The target is a thioesterase.

Target sequence: MGTPHISEIKTIKPEWIDYNGHLNMAFYNVLFDNAADDFYPEIGFGPEYLSERNFTTYTAEFHICYLRELHLDARVRVHSWLLDFDEKRFHTYQEIHHEDGWIAATGEALGLHIDMSGPKVAPMPTDVYERLEKFHEKHSADPWPERAGRGIGIKRKG

Starting binder sequence: MRRFASVLVKYRGRLSAYLVRLDDDGRLILDDDDDDDPALVRARRKAAEFAGDPGAQIWIFPR

Predicted structure:
């Protein structure tokens, strides 16, 4: 049983604020993406994986649930769990935590491992798969967070 | 060479994204039964549902 990967503190920037003084909906996604970029190297994903091995990841499905508005200069951390995975797919759940202890939004994704020679969905090489297993050991959840799994997940045949 | 796009949907205060194949003209393939992976089948189906829903705001980002 693991704990979430927790990002560094991120401060909401002026260019992300709409005319109501609230974080624009699209920039919640930026926070989630930046958090994924922080932990992807631990698995072996990222720019070098693409340039050196011609593999990447695409998001098959992503959902954001907005719970509470964020304002200019708000300080947040993104919590990320790897809920499930197989040789081709990985299921992540993320929460944006305000420094005062409340959750501003959830993000849930089904990622696909992509061989760019197609491009096509393809199994991970063994070394990357083993690093994903270790990442899961560190950052899984049991039980899954209450908001997770509402329509996204890895479906096993049979 | 196969290509993909991300179909971004805003609906009832939620933001979702679905990965969909593109044809040679850059159009979304929403009605093809052929697929390599169940996750792509599901994503295509969801994108098609929202494409027919007037309450959905949709953006398309080629990959």
């Amino acid at each position: 049983m693991g704990t979430p990967h927790i990002s560094e503190i991120k401060t909401i920037k002026p260019e992300w604020i709409d005319y109501n003084g609230h974080l624009n909906m699209a920039f919640y996604n930026v926070l989630f993406d930046n958090a994924a970029d922080d932990f992807y190297p631990e698995i072996g994903f990222g720019p070098e994986y693409l340039s050196e091995r011609n593999f990447t990841t695409y998001t098959a499905e992503f959902h954001i649930c907005y719970l509470r508005e964020l304002h200019l200069d708000a300080r947040v951390r993104v919590h990320s769990w790897l809920l499930d995975f197989d040789e081709k797919r990985f299921h992540t759940y993320q929460e944006i935590h305000h420094e005062d202890g409340w959750i501003a939004a959830t993000g849930e994704a089904l990622g696909l491992h992509i061989d760019m020679s197609g491009p096509k969905v393809a199994p991970m090489p063994t070394d990357v798969y083993e690093r994903l297993e270790k990442f899961h050991e560190k950052h899984s959840a049991d039980p899954w967070p209450e908001r997770a799994g509402r329509g996204i997940g890895i479906k096993r045949k049979g | 060479m196969r290509r993909f796009a991300s179909v971004l949907v805003k609906y009832r205060g939620r933001l979702s994204a679905y990965l969909v194949r593109l044809d040679d003209d850059g159009r979304l393939i929403l009605d093809d039964d052929d697929d390599d992976d169940p996750a792509l089948v599901r994503a295509r189906r969801k994108a098609a549902e929202f494409a027919g829903d007037p309450g959905a705001q949709i953006w398309i980002f080629p990959r």

Every structure and binding outcome described here comes from computation, and none has been measured.

## Variant 1

Substituting Phe4→Asp and Lys10→Arg in the binder greatly weakens predicted affinity. In the baseline, both sit on the first strand, Phe4 against target Tyr58 and Pro119, and Lys10 against target Met25. The variant has no reliable pose. Replacing an aromatic ring with a short carboxylate probably forfeits nonpolar packing, although the milder arginine substitution may also contribute.

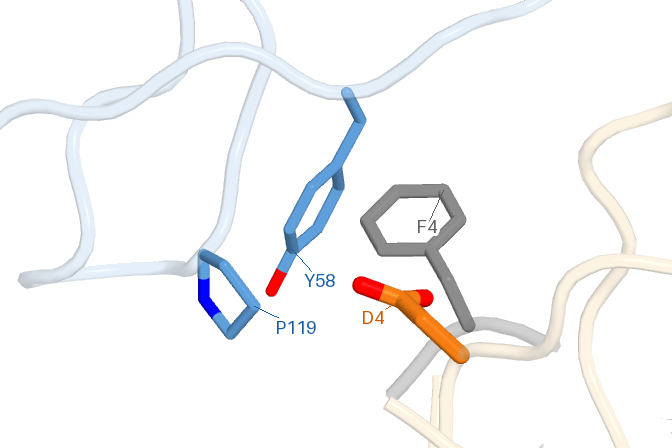
Phe4→Asp overlaid on the baseline pose near target Tyr58 and Pro119, with the old side chain gray, the new one orange and target residues blue. Throughout, dashed lines are the polar contacts of just the one model drawn; the text counts only contacts that most of the models share.

## Variant 2

The expectation is that Ala17→Pro with Pro38→Ala weakens binding severely. Binder Ala17, on the second strand, makes a backbone hydrogen bond with target Phe62, whereas Pro38, in the helix, only grazes target Arg89. No dependable complex emerges. Proline lacks an amide hydrogen and fits poorly within strands, so disrupted pairing is a plausible cause, though neither substitution is tested alone.

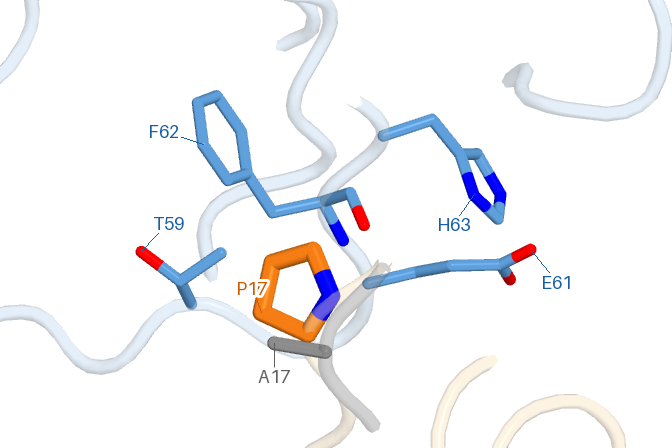
Ala17→Pro overlaid on the baseline pose, with target Thr59, Glu61, Phe62 and His63.

## Variant 3

The modelled interaction of the Leu15→Tyr variant loses strength against the baseline. Binder Leu15, on the second strand, pairs its backbone with target Ile64 and rests against Ile64 and Tyr66. Tyrosine brings a larger ring and a hydroxyl, but the variant's placement is uncertain, so contacts cannot explain the loss.

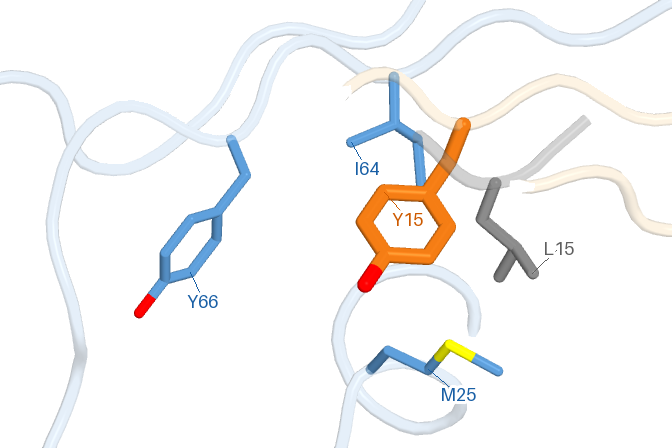
Leu15→Tyr with target Met25, Ile64 and Tyr66.

## Variant 4

Together, Leu15→Lys and Leu19→Phe sharply reduce predicted affinity. Binder Leu19 lies against target Tyr58, Thr59 and Ala60 and shares a backbone hydrogen bond with Ala60, so both substitutions fall on the paired strand. The resulting pose is unreliable. Lysine may bring charge into a nonpolar patch, and phenylalanine may crowd the leucine site, but their effects cannot be separated.

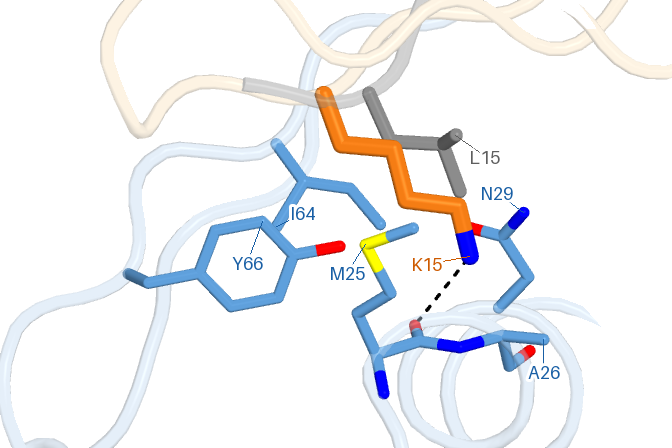
Leu15→Lys with target Met25, Ala26, Asn29, Ile64 and Tyr66.

## Variant 5

Tyr18→Val is expected to weaken binding greatly. In the baseline, this second-strand tyrosine lies against target Glu61 and His63, while the variant has no well-defined position on the target. Valine generally suits strands, which suggests that the loss concerns tyrosine's reach, ring or hydroxyl.

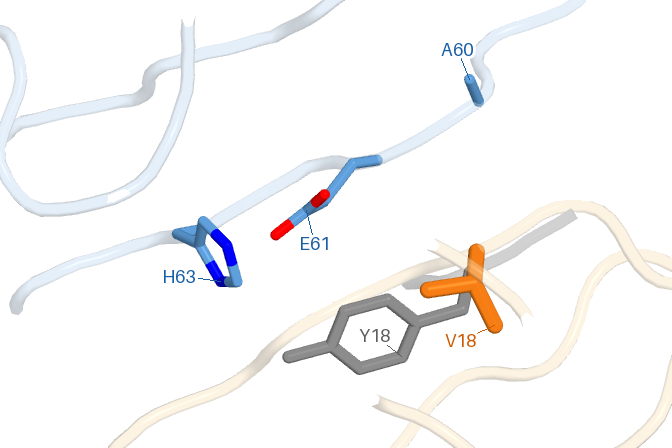
Tyr18→Val overlaid on the baseline pose, with target Ala60, Glu61 and His63.

## Variant 6

With Asp37→Trp and Arg42→Leu, the computed interaction falls far below the baseline. Binder Asp37, in a loop, forms a salt bridge with target Arg89 and touches Val121. Binder Arg42, in the helix, forms a salt bridge with target Glu61 and a hydrogen bond to the Gly151 backbone. Neither hydrophobic replacement can pair with a charge, which probably explains why no credible pose remains, although each one's share is unknown.

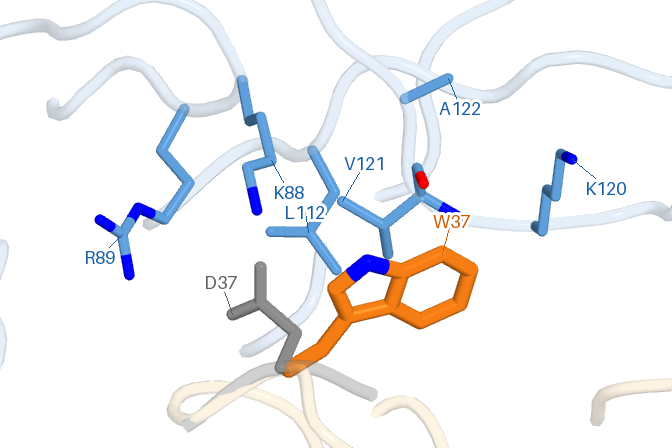
Asp37→Trp overlaid on the baseline pose, with target Lys88, Arg89, Leu112, Lys120, Val121 and Ala122.

## Variant 7

Tyr18→His markedly lowers predicted affinity. Histidine keeps an aromatic ring at the binder position facing target Glu61 and His63, yet the complex cannot be placed with confidence. Taken with the valine result, this suggests that the site needs tyrosine's greater length or its hydroxyl, and that aromaticity alone is insufficient.

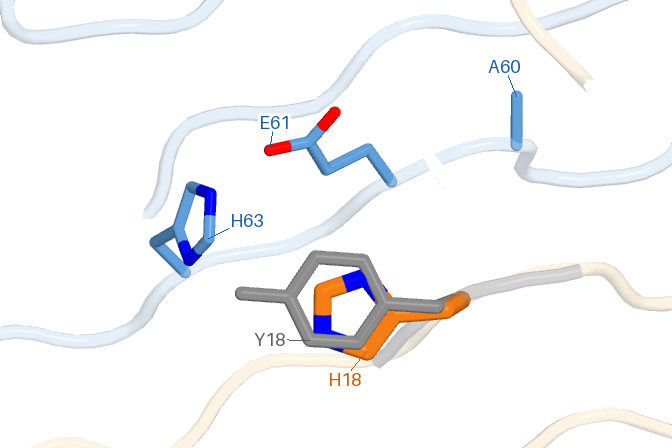
Tyr18→His overlaid on the baseline pose, with target Ala60, Glu61 and His63.

## Variant 8

The expectation for Leu15→Ile with Pro38→His is much weaker binding. Isoleucine remains hydrophobic but branches closer to the backbone, which could alter the fit against target Ile64 and Tyr66. Histidine replaces a proline that has little contact with target Arg89 but may shape the start of the binder's helix. Without a trustworthy pose, the cause stays open.

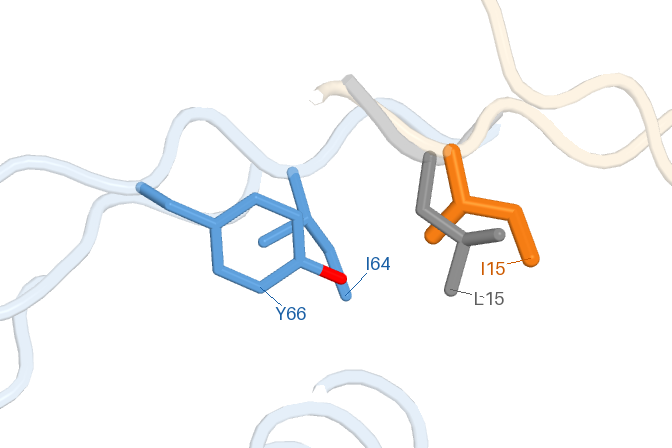
Leu15→Ile overlaid on the baseline pose, with target Ile64 and Tyr66.

## Variant 9

The variant carrying Leu15→Ile and Leu19→Thr makes a weaker modelled interaction than the baseline. Its pose is again uncertain. Threonine is shorter and more polar than leucine and may cover target Tyr58, Thr59 and Ala60 less well. Both variants with binder Ile15 lose ground, but each carries a second substitution, so isoleucine's own effect is unresolved.

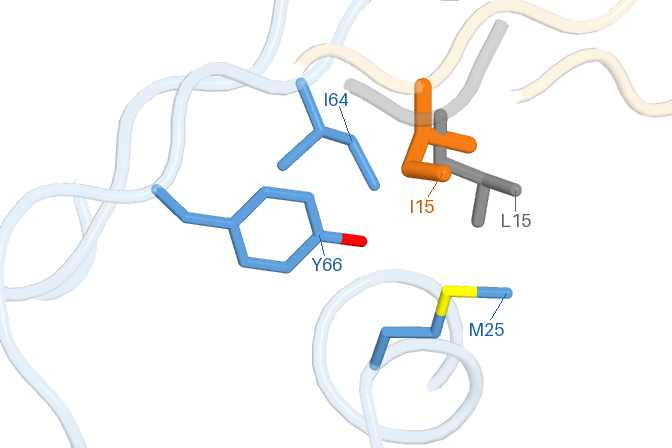
Leu15→Ile with target Met25, Ile64 and Tyr66.

## Variant 10

Gly13→Pro weakens predicted affinity. Binder Gly13 lies in the loop leading into the second strand and only brushes target Met25 and Tyr66. The variant yields no convincing pose. With so little direct contact at stake, the likelier explanation is that proline cannot adopt the backbone angles this turn needs.

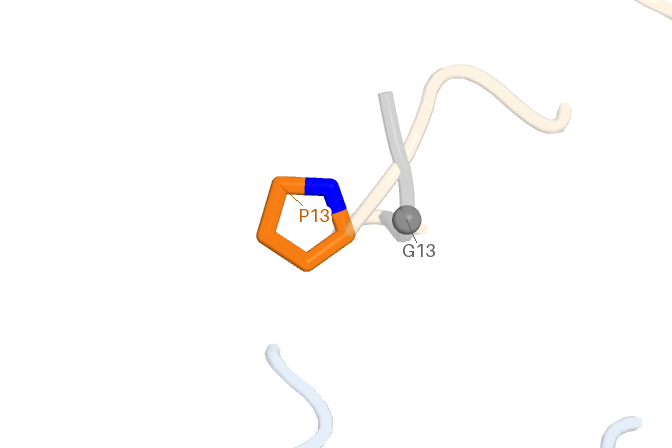
Gly13→Pro, with no target residue near enough to be drawn.

## Variant 11

Leu15→Tyr with Arg63→His is expected to strengthen binding, and this variant becomes the baseline. Binder Tyr15 keeps leucine's contacts with target Ile64 and Tyr66, including the backbone hydrogen bond, and also reaches Met25. The binder's terminal His63 rests on target Tyr58, as arginine did. Elsewhere, binder Ala39 gains contact with target Leu112, while target His63 loses its hydrogen bond to binder Ser16 and its packing with binder Tyr18.

Because Leu15→Tyr alone is unfavorable, the larger ring cannot take sole credit. Arg63→His reverses the outcome when Tyr15 is present, though its unchanged contact does not reveal how.

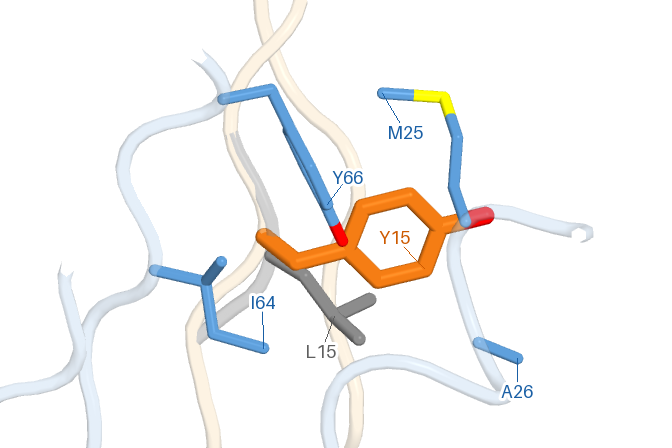
Leu15→Tyr with target Met25, Ala26, Ile64 and Tyr66.

## Variant 12

The computed interaction of the Gly52→Ala variant gains strength over the baseline, and the substitution is retained. Neither residue makes lasting target contact from this position in the binder's helix, but binder Met1 now meets target Gly118. Alanine favors helices more than glycine does, so the benefit may come from a steadier fold.

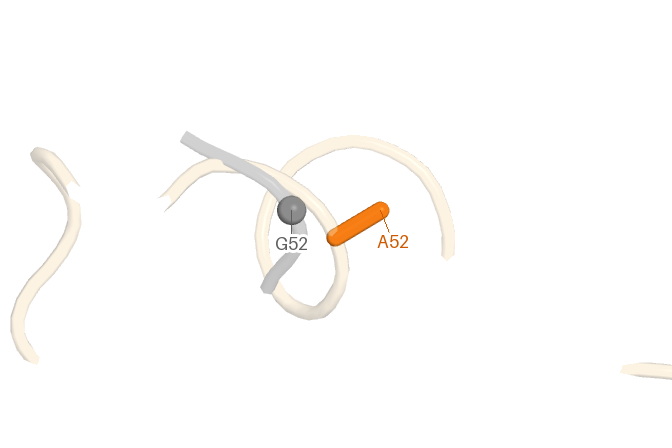
Gly52→Ala, with no target residue within drawing range.

## Variant 13

Asp35→Asn with Ala51→Val improves predicted affinity, and both are carried forward. Neither the loop position 35 nor the helix position 51 steadily contacts the target, before or after. Binder Arg42, however, adds packing against its salt-bridge partner, target Glu61. Asparagine may ease repulsion in the binder's aspartate-rich loop, and valine may improve internal packing, but neither effect is isolated.

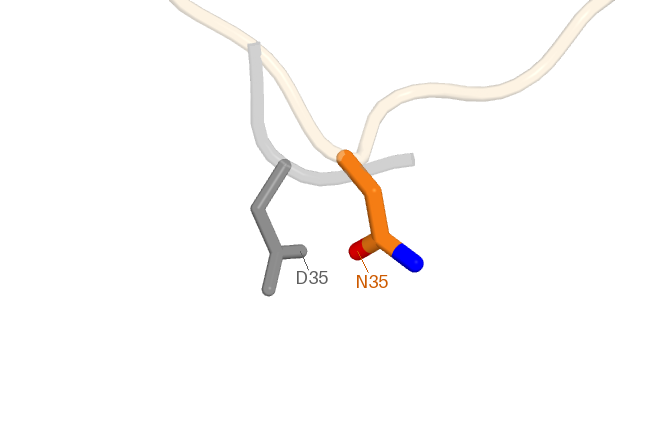
Asp35→Asn, with no target residue close enough to show.

## Variant 14

The expectation is that Arg14→Ser with Asp25→Arg leaves binding about unchanged, so the baseline stands. On the binder's second strand, Arg14 skims target Ile64 and Cys65, and serine similarly skims Ile64 and Tyr66. Loop position 25 has no persistent target contact with either charge. Both side chains appear peripheral, although opposing effects could cancel.

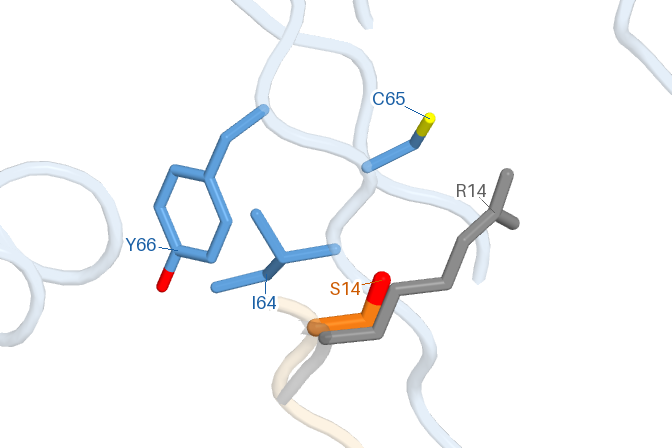
Arg14→Ser with target Ile64, Cys65 and Tyr66.

## Variant 15

With Ser6→Thr and Arg27→Glu, the modelled interaction loses strength against the baseline, and neither is kept. Binder position 6, on the first strand, and position 27, in a loop, lack stable target contacts in both designs, so the interface offers no explanation. Added branching or further negative charge near the acidic loops might disturb the binder's fold.

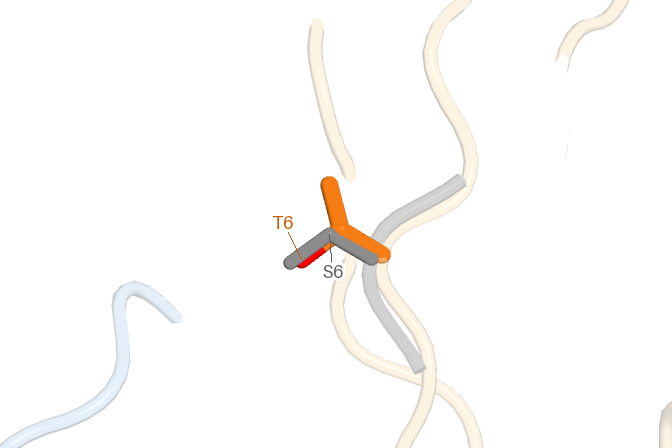
Ser6→Thr, with no target residue nearby to draw.

## Variant 16

Leu8→His with Lys46→Leu raises predicted affinity, and both enter the baseline. Before and after, binder position 8 on the first strand has only marginal contact with target Asn29, as does helix position 46 with target Glu61. Binder Tyr15 newly packs against target Asn29. A small adjustment around that ring could account for the gain, but it cannot be assigned to either substitution.

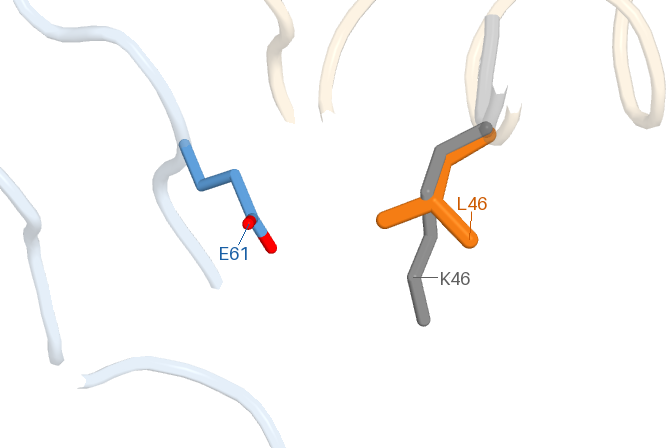
Lys46→Leu with target Glu61.

## The resulting design

Variant 16 is the best overall, with a confidently modelled interface and much stronger predicted binding than the starting design. It carries Leu8→His, Leu15→Tyr, Asp35→Asn, Lys46→Leu, Ala51→Val, Gly52→Ala and Arg63→His.

Final binder sequence: MRRFASVHVKYRGRYSAYLVRLDDDGRLILDDDDNDDPALVRARRLAAEFVADPGAQIWIFPH

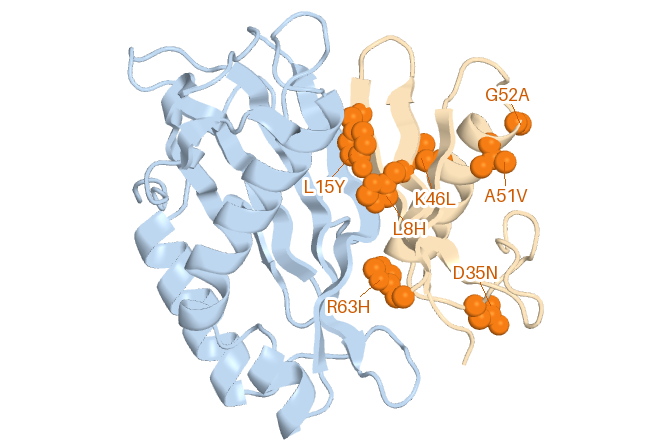
The whole final complex, with the target pale blue, the binder pale orange and side chains that differ from the start as orange spheres.

## What the predictions favor

The predictions favor a binder strand that pairs through the backbones of positions 15, 17 and 19 with target Ile64, Phe62 and Ala60. Along it, they favor leucine at 19 against target Tyr58 and Ala60, and tyrosine at 18, which in the final model packs on target Glu61 and hydrogen bonds to target His63. Tyrosine at 15 covers target Asn29, Ile64 and Tyr66, but is favored only in designs that also have histidine at binder position 63.

Around this strand, the best model keeps an aromatic Phe4 against target Tyr58, Ile114 and Pro119, Lys10 against target Met25, and nonpolar Ala39 and Leu40 against target Leu112. It also keeps complementary charges, with binder Asp37 facing target Arg89 and binder Arg42 facing target Glu61. Away from the interface, helix-favoring alanine is preferred to glycine at binder position 52.

The substitutions to avoid on single-change evidence are proline at binder position 13 and valine or histidine at 18. On the weaker evidence of paired changes, the predictions also disfavor proline in the pairing strand, charge at 4 or 15, replacement of Leu19, and hydrophobic residues in place of the salt-bridging Asp37 and Arg42.